The target is the heavy-metal-associated (HMA) domain of a bacterial protein. Its binding site spans two helices and the loops beside them, and the binder is an antibody Fv.

Target sequence: MTVELNISGMSCGHCEKAVKSALKSVAGVENAEVNLQQGTATVEGNADVQALIQAVTEEGYGATVRN

Starting design: VH: QVQLQESGPGLVKPSETLSLTCTVSGGSISDDDYDWGWIRQPPGKGLEWIGSIASSGVTEYNPSLKSRVTISVDTSKNQFSLKMNSMTAADTAVYYCAREGGIIIKFGRRRYVPFFDYWGQGTLVTVSS VL: QSALTQPPSVSGAPGQRVAISCTGSSANIGARIVIHWYQQLPRTAPKLLIYGGSNRPSGVPDRFSGSQSGTSASLVITGLQPEDEADYFCQSYDFRENASVFGTGTKVTVL

Predicted structure:
């Protein structure tokens, strides 16, 4: 199961790693890939989508489901 | 085991451009858990970070060097490179490439704090006419 | 203009304890100092010794320990051995400048 997210507010490579860490902290996440230049993330596993969005927004970034 | 090796000329004339390459083996430069950095050390002196490149291609540079430094990556060769323009005698140093790892701390929001866990052997670059 | 200050040198006899301080001295570092430590043996590249203030990478002997409080950190070597004679550098990250910053370095001499 794959979830695609739009991520706003990432301005550096270290921000990318912080967002990746936040996504991986959600139960059911098996893999997370974050792309700074595109402002996107791809999450694999059985995680709840609202929990993913909340994890990212709690770190001060924006997140929405893509497509 | 990840290993890094610097290559490039050991002698550069004043005002010319230094060009160094770091070859990574035992791991992939595309691993997005790591960034890749250049650090230098003038003989008998301390360490100075030059800059780093993320696996995404985003760069960070030491503000004191930023105007004359470019770091790039070639994923097909598993290499990253340093170019430094307008070399002077003050730029004589051992140049190291290094893998940049880090830890996440939570102080309010999550923060990534980098460290350098694998280093090349270093290459001496002398700037002399 | 280093933001991290270390003593230039410390010494001890074999078996003794030495401590190396690393102190943030710039508003750019602030109260959120996170310190890493490197050992540089003569004519070699630096080696990561301690990260995140107190964590040892695999292969680093437990006689090396780190701690930090506020804007200061300390590296302690117990049971000092001749092979510990090296330069030691602390390192942190300046979040205002987005730059890694190394300390001034400390030479450890084994008497």
């Amino acid at each position: 199961m794959t979830v695609e997210l739009n991520i706003s507010g990432m301005s550096c490579g270290h921000c990318e790693k912080a967002v990746k860490s936040a996504l991986k902290s959600v139960a059911g996440v098996e893999n997370a890939e974050v792309n700074l230049q595109q402002g996107t993330a791809t999450v694999e596993g059985n995680a709840d989508v609202q929990a993913l969005i909340q994890a990212v927004t709690e770190e001060g970034y924006g997140a929405t489901v893509r497509n | 085991q990840v290993q890094l090796q610097e290559s490039g000329p050991g002698l550069v004339k004043p005002s010319e451009t230094l060009s160094l390459t770091c070859t990574v083996s035992g791991g992939s430069i595309s691993d997005d858990d790591y960034d890749w950095g250049w650090i230098r050390q003038p003989p008998g002196k301390g360490l100075e970070w030059i800059g780093s490149i993320a696996s995404s291609g985003v760069t960070e540079y030491n503000p004191s060097l930023k105007s004359r430094v470019t770091i790039s990556v070639d994923t097909s060769k598993n290499q990253f490179s340093l170019k430094m323009n307008s070399m002077t005698a003050a730029d004589t140093a051992v140049y190291y490439c290094a893998r940049e790892g880090g830890i996440i701390i939570k102080f309010g929001r999550r923060r990534y704090v980098p460290f350098f866990d694998y280093w090349g052997q270093g290459t001496l670059v002398t700037v002399s006419s | 203009q280093s933001a991290l200050t270390q003593p230039p040198s410390v010494s001890g006899a074999p078996g003794q304890r030495v401590a190396i301080s690393c102190t943030g001295s710039s508003a750019n570092i602030g109260a959120r100092i996170v310190i890493h430590w490197y050992q540089q043996l003569p004519r070699t590249a630096p080696k990561l010794l301690i990260y995140g203030g107190s964590n040892r990478p695999s292969g680093v002997p437990d006689r090396f320990s780190g701690s930090q409080s506020g804007t200061s950190a300390s590296l302690v070597i117990t049971g000092l051995q001749p092979e510990d004679e090296a330069d030691y550098f602390c390192q942190s990250y300046d979040f205002r400048e987005n730059a890694s910053v190394f300390g001034t370095g400390t030479k450890v001499t084994v008497l």

H: and L: mark the antibody's heavy and light chains, and target residues have no prefix. Numbering runs sequentially along each chain. All structures and binding outcomes here are computer predictions, not measurements.

One helix presents K17, A18, K20 and S21, the other E58 and E59, and loops add G9, H14, G60 and Y61. Each variant is compared with the working design, the best one so far, and its swaps carry forward only if it improves on that design.

## H:S56D + H:I104H

H:S56 grazes E16 and Q37, while H:I104, in CDR-H3, rests against S21. True or false: these swaps change predicted binding very little?

False; it deteriorates. No reliable pose emerges, so contacts cannot explain why, though an aspartate near E16 might be repelled.

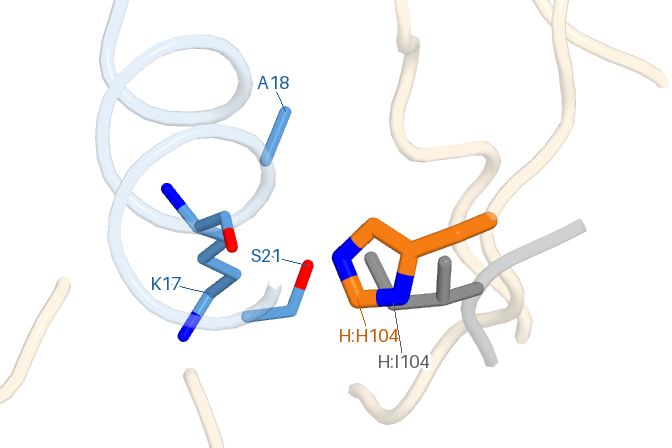
H:I104H beside K17, A18 and S21, with the old side chain gray, the new one orange and target residues blue. In every panel, a dashed line is a polar contact in that particular model; the description keeps to bonds found in a majority of the models.

## H:I104F + H:R110L

H:I104 touches S21, and H:R110 lies against S21 and A22 while forming a salt bridge with E59. Is this variant predicted to improve on the working design?

Yes, and both swaps are kept. H:F104 spreads across K17, A18 and S21. H:L110 gives up the salt bridge but sits against A18 and E59, with backbone hydrogen bonds to E59 and Y61. Covering the small, nonpolar A18 probably helps, though neither swap can claim the credit alone.

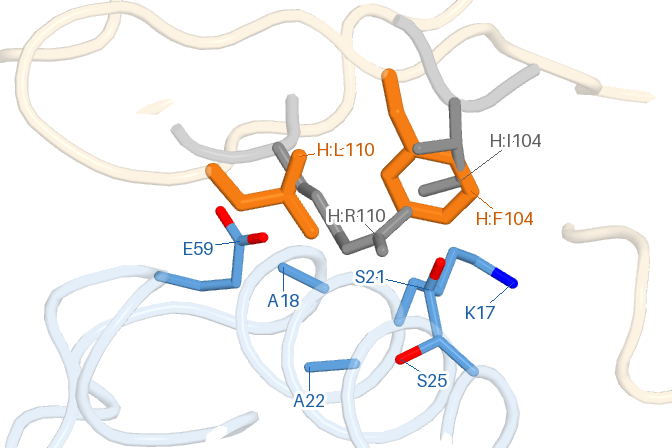
H:R110L and H:I104F near K17, A18, S21 and E59.

## H:D33L + H:Y34N + H:F104E + H:R109Y

H:D33 and H:Y34 skim K17, and H:F104 covers the helix. H:R109 hydrogen-bonds to the backbones of G9 and G60 and leans on Y61. Briefly: these swaps and predicted binding?

They impair it severely, leaving no dependable pose. Glutamate is probably a poor cover for A18, and tyrosine may miss arginine's backbone bonds.

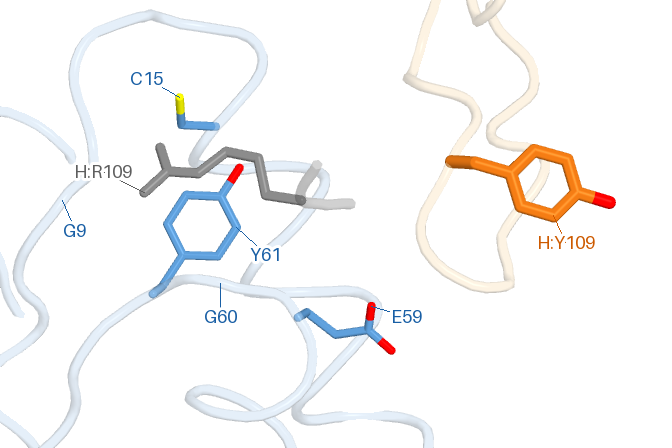
H:R109Y laid onto the earlier pose, near G9, G60 and Y61.

## H:F104Y + H:P114K

H:F104 lies over K17, A18 and S21, and H:P114 presses against H14. True or false: modelled binding hardly moves?

False; it falls sharply, and the antibody's placement becomes uncertain. Trading a compact, rigid proline for lysine could disturb the loop, though tyrosine's added hydroxyl may also contribute.

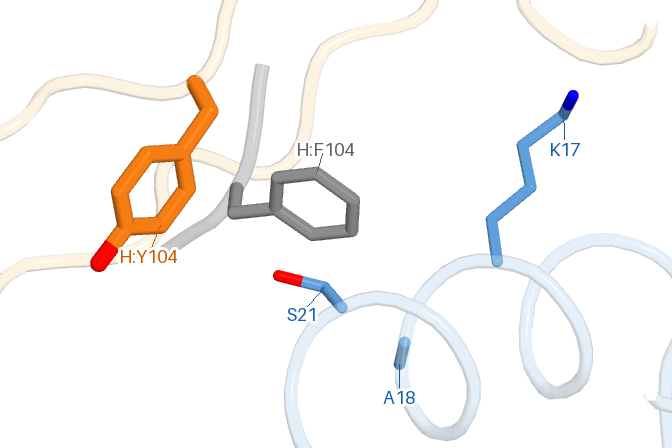
H:F104Y laid onto the earlier pose, beside K17, A18 and S21.

## H:E100R + H:F104L + H:L110I + H:Y112L

H:E100 hydrogen-bonds to H14, H:Y112 contacts H14 and K17, and H:F104 and H:L110 share A18. Should we expect an improvement?

No, the prediction is a large step backward, with no trustworthy pose. Losing two aromatic rings and reversing a charge beside H14 are both plausible causes.

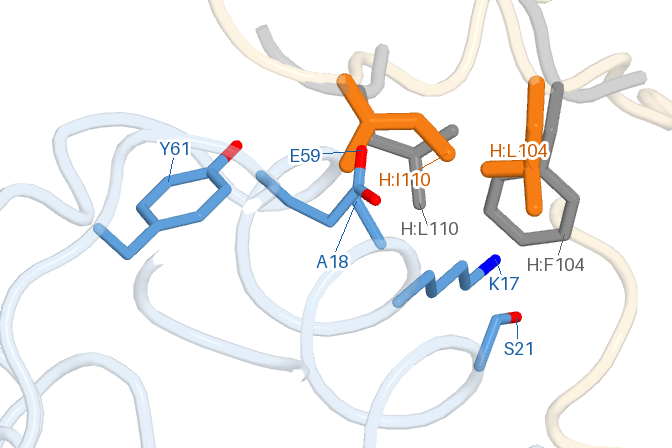
H:L110I and H:F104L near K17, A18, S21 and E59.

## H:V58S + H:F104I + H:L110R + L:N98H

H:V58 brushes G13, E16 and L36, and L:N98 brushes S11 and C12. The other swaps return the pair covering A18 to their starting residues. In short, what happens to predicted binding?

It is badly impaired, and the model cannot settle on a pose. Undoing the nonpolar pair probably accounts for some of the loss.

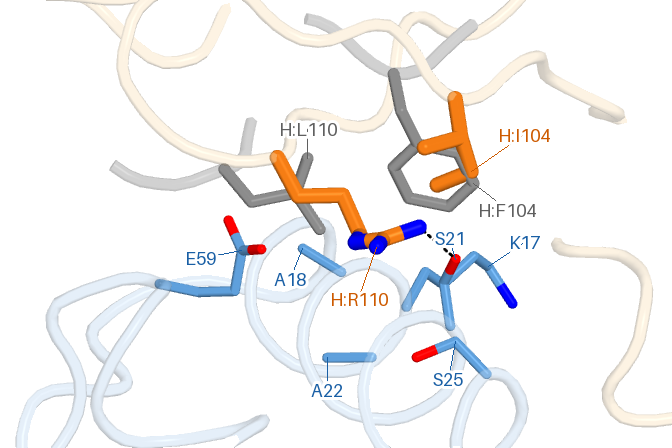
H:L110R and H:F104I beside A18, S21, A22 and E59.

## H:L110R + L:N98S

H:L110 nestles against A18 and E59, while L:N98 just reaches S11 and C12. True or false: computed binding stays about the same?

False; it gets worse. H:R110 keeps the backbone bonds and adds a hydrogen bond to S21, while L:S98 makes no lasting contact. The contacts offer no clear explanation, but arginine may pay more to shed water beside A18 than its new bond returns.

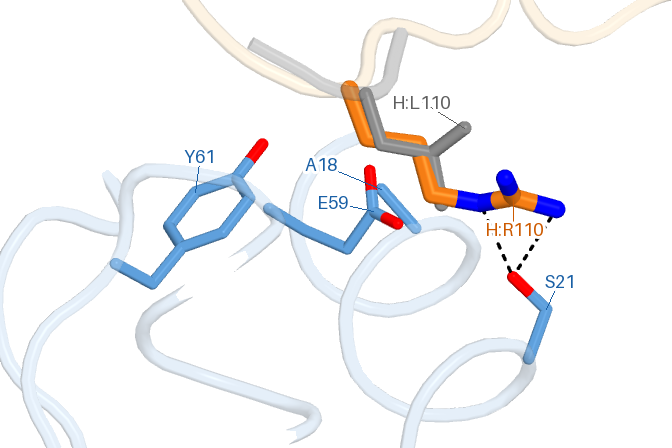
H:L110R among A18, S21, E59 and Y61.

## H:D33G + H:K106N + H:R109P + L:Y93F

H:D33 grazes K17, and H:K106 pairs with E59 and bonds to the E58 backbone. H:R109 hydrogen-bonds to G9 and G60, and L:Y93 to H14. Does the model see an improvement?

No, a major setback with no credible pose. The swaps remove two positive charges near E58 and E59, along with hydrogen-bond donors, and proline may also distort CDR-H3.

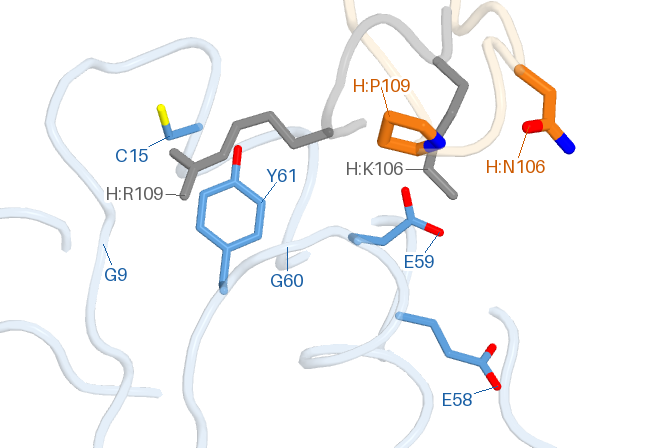
H:R109P and H:K106N near G9, E58, E59 and Y61.

## H:R109K + L:N98S

H:R109 reaches the G9 and G60 backbones and rests on Y61, while L:N98 skims S11 and C12. Briefly: the effect on predicted binding?

It improves, and both swaps join the working design. H:K109 keeps the G9 bond and lies along G60 and Y61, while L:S98 lightly touches C12 and G13. Since serine contacts so little, the slimmer lysine may simply fit better, although neither swap is tested alone.

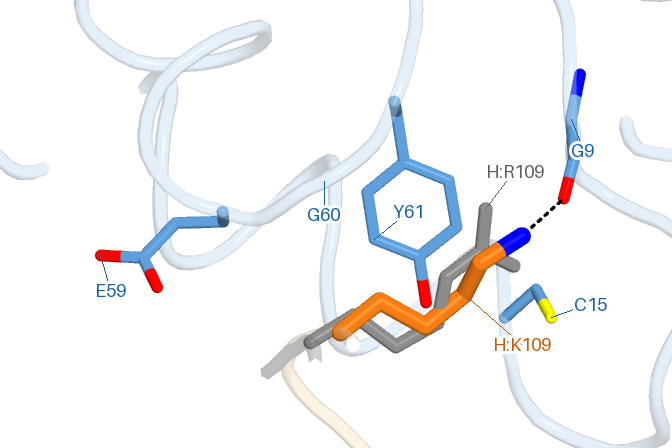
H:R109K beside G9, G60 and Y61.

## L:Y93I + L:S98R

In the working design, L:Y93 sits against H14, and L:S98 brushes C12 and G13. True or false: these swaps make little difference to expected binding?

False; it drops steeply. L:R98 gains contact with C12, but L:I93 scarcely reaches H14, and a hydrogen bond from H:E60 to H14 disappears. A flat ring probably supports the histidine better than a branched side chain does.

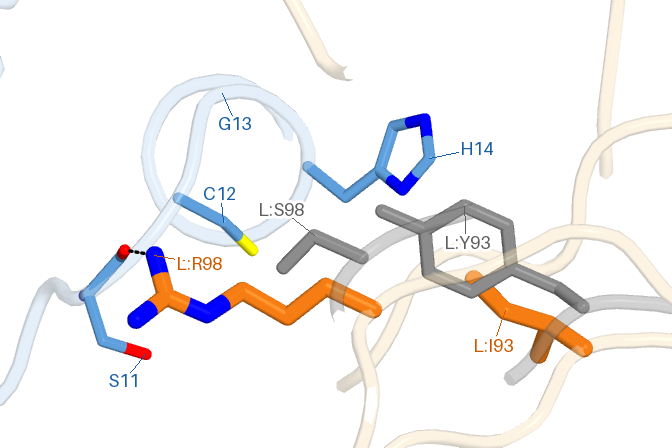
L:S98R and L:Y93I beside S11, C12, G13 and H14.

## H:E60Q + H:K106H + H:K109R + L:S98H

H:E60 bonds to H14, H:K106 to E58 and E59, and H:K109 to G9, while L:S98 grazes C12 and G13. Is this variant predicted to do better?

No, far worse, and the pose shifts. H:Q60 touches H14 without the hydrogen bond, H:H106 loses steady contact, and H:R109 leaves G9. The salt bridge between H:D32 and K20 also breaks. L:H98 bonds to S11 and H:R111 takes over E59, but neither rescues the variant. Losing the lysine at H:106 may be what lets the antibody slide.

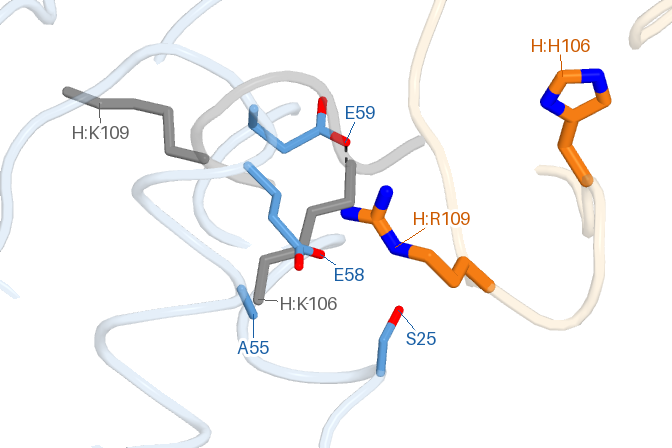
H:K109R and H:K106H near S25, A55, E58 and E59, with the old binder laid onto the new pose.

## H:E100Q + H:F104W

H:E100 now only skims H14, while H:F104 still covers K17, A18 and S21. In brief, how does modelled binding respond?

It suffers greatly, and no reliable pose remains. Tryptophan may be too bulky for this patch, or the charge at H:100 may matter more than its light contact suggests.

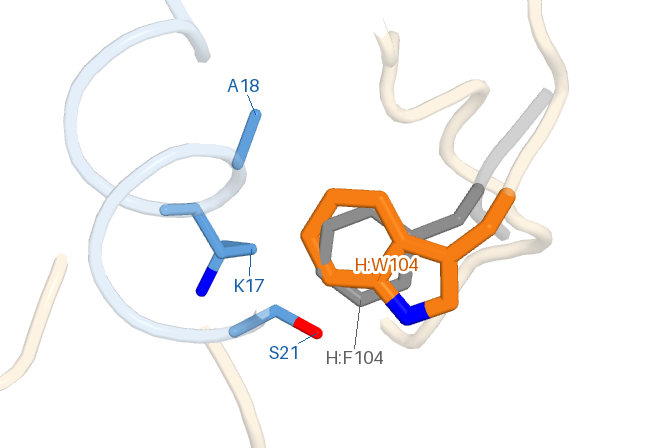
H:F104W beside K17, A18 and S21.

## H:V58N + H:E60D + H:F107I + L:A99I

Of these residues, only H:E60 steadily contacts the target, resting on H14 and hydrogen-bonding to it. True or false: predicted binding is almost unchanged?

False; it improves, and all four swaps are kept. The shorter H:D60 hardly reaches H14, and the other three still make no steady contact. The contacts do not explain the gain, which might come from changes in loop shape.

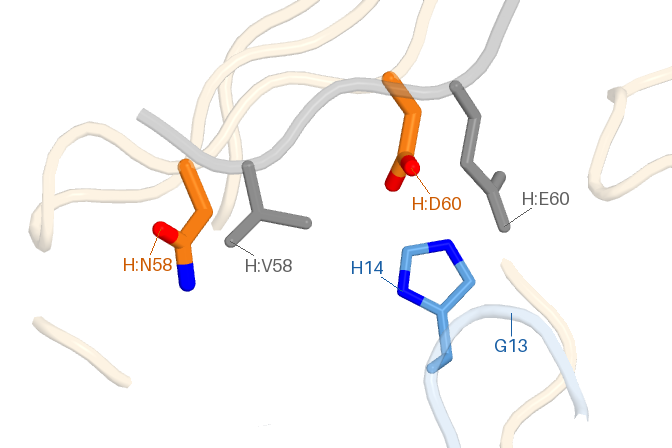
H:E60D and H:V58N with G13 and H14.

## H:L110R + L:Y93F

H:L110 lies against A18 and E59, and L:Y93 against H14. Would this pair be expected to beat the working design?

No, the prediction is much worse. H:R110 again bonds to S21 and L:F93 still meets H14, but H:K106 loses its salt bridge to E59. The extra positive charge may unsettle that pairing, though the missing tyrosine hydroxyl could matter too.

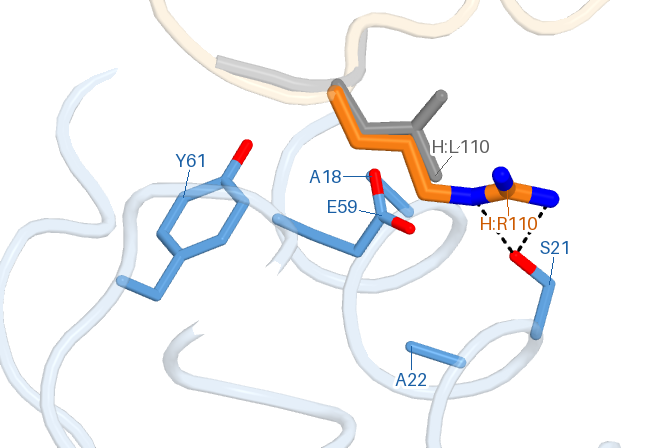
H:L110R near A18, S21, E59 and Y61.

## H:D35I + H:K109R + H:Y112T + L:Y93S

H:D35 forms a salt bridge with K17, H:K109 bonds to G9, and both tyrosines contact H14. Briefly: this combination and computed binding?

It weakens dramatically, with no convincing pose. The likely cause is that K17 loses its charge partner just as H14 loses two aromatic neighbors.

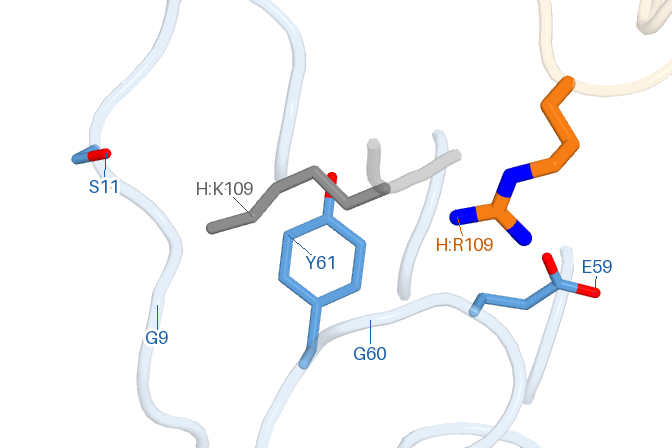
H:K109R laid onto the earlier pose, near G9, G60 and Y61.

## What this target wants

The best design is the variant that adds H:V58N + H:E60D + H:F107I + L:A99I to the earlier H:I104F + H:R110L and H:R109K + L:N98S. It is predicted to bind far better than the start, with a confidently modelled interface.

Final design: VH: QVQLQESGPGLVKPSETLSLTCTVSGGSISDDDYDWGWIRQPPGKGLEWIGSIASSGNTDYNPSLKSRVTISVDTSKNQFSLKMNSMTAADTAVYYCAREGGIFIKIGKLRYVPFFDYWGQGTLVTVSS VL: QSALTQPPSVSGAPGQRVAISCTGSSANIGARIVIHWYQQLPRTAPKLLIYGGSNRPSGVPDRFSGSQSGTSASLVITGLQPEDEADYFCQSYDFRESISVFGTGTKVTVL

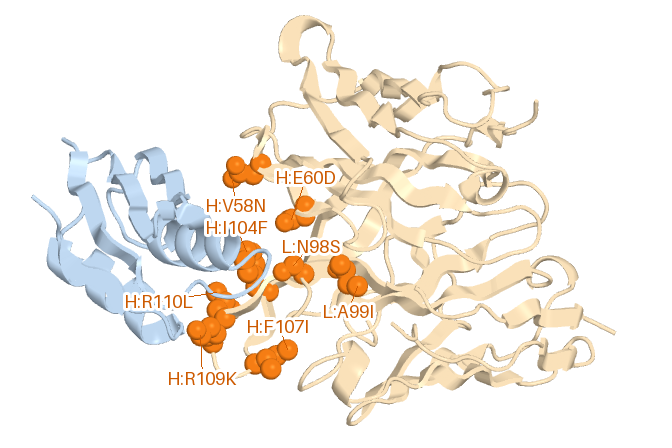
The whole final complex, with the target pale blue, the binder pale orange and side chains that differ from the start as orange spheres.

The predictions favor nonpolar cover over A18, from phenylalanine at H:104 and leucine at H:110, whose backbone also bonds to E59 and Y61. Around that patch they favor matched charges: H:D32 with K20, H:D35 with K17, and H:K106 with E59. Lysine at H:109 reaches the G9 backbone, while the rings of H:Y112, H:P114 and L:Y93 surround H14.

Because swaps always come in groups, the cautions are inferences. Predicted binding falls in every variant that replaces H:F104, restores arginine at H:110, removes H:K106 or alters one of the rings around H14. The predictions favor preserving that packing and those charge pairs over gaining an extra hydrogen bond to S11 or S21.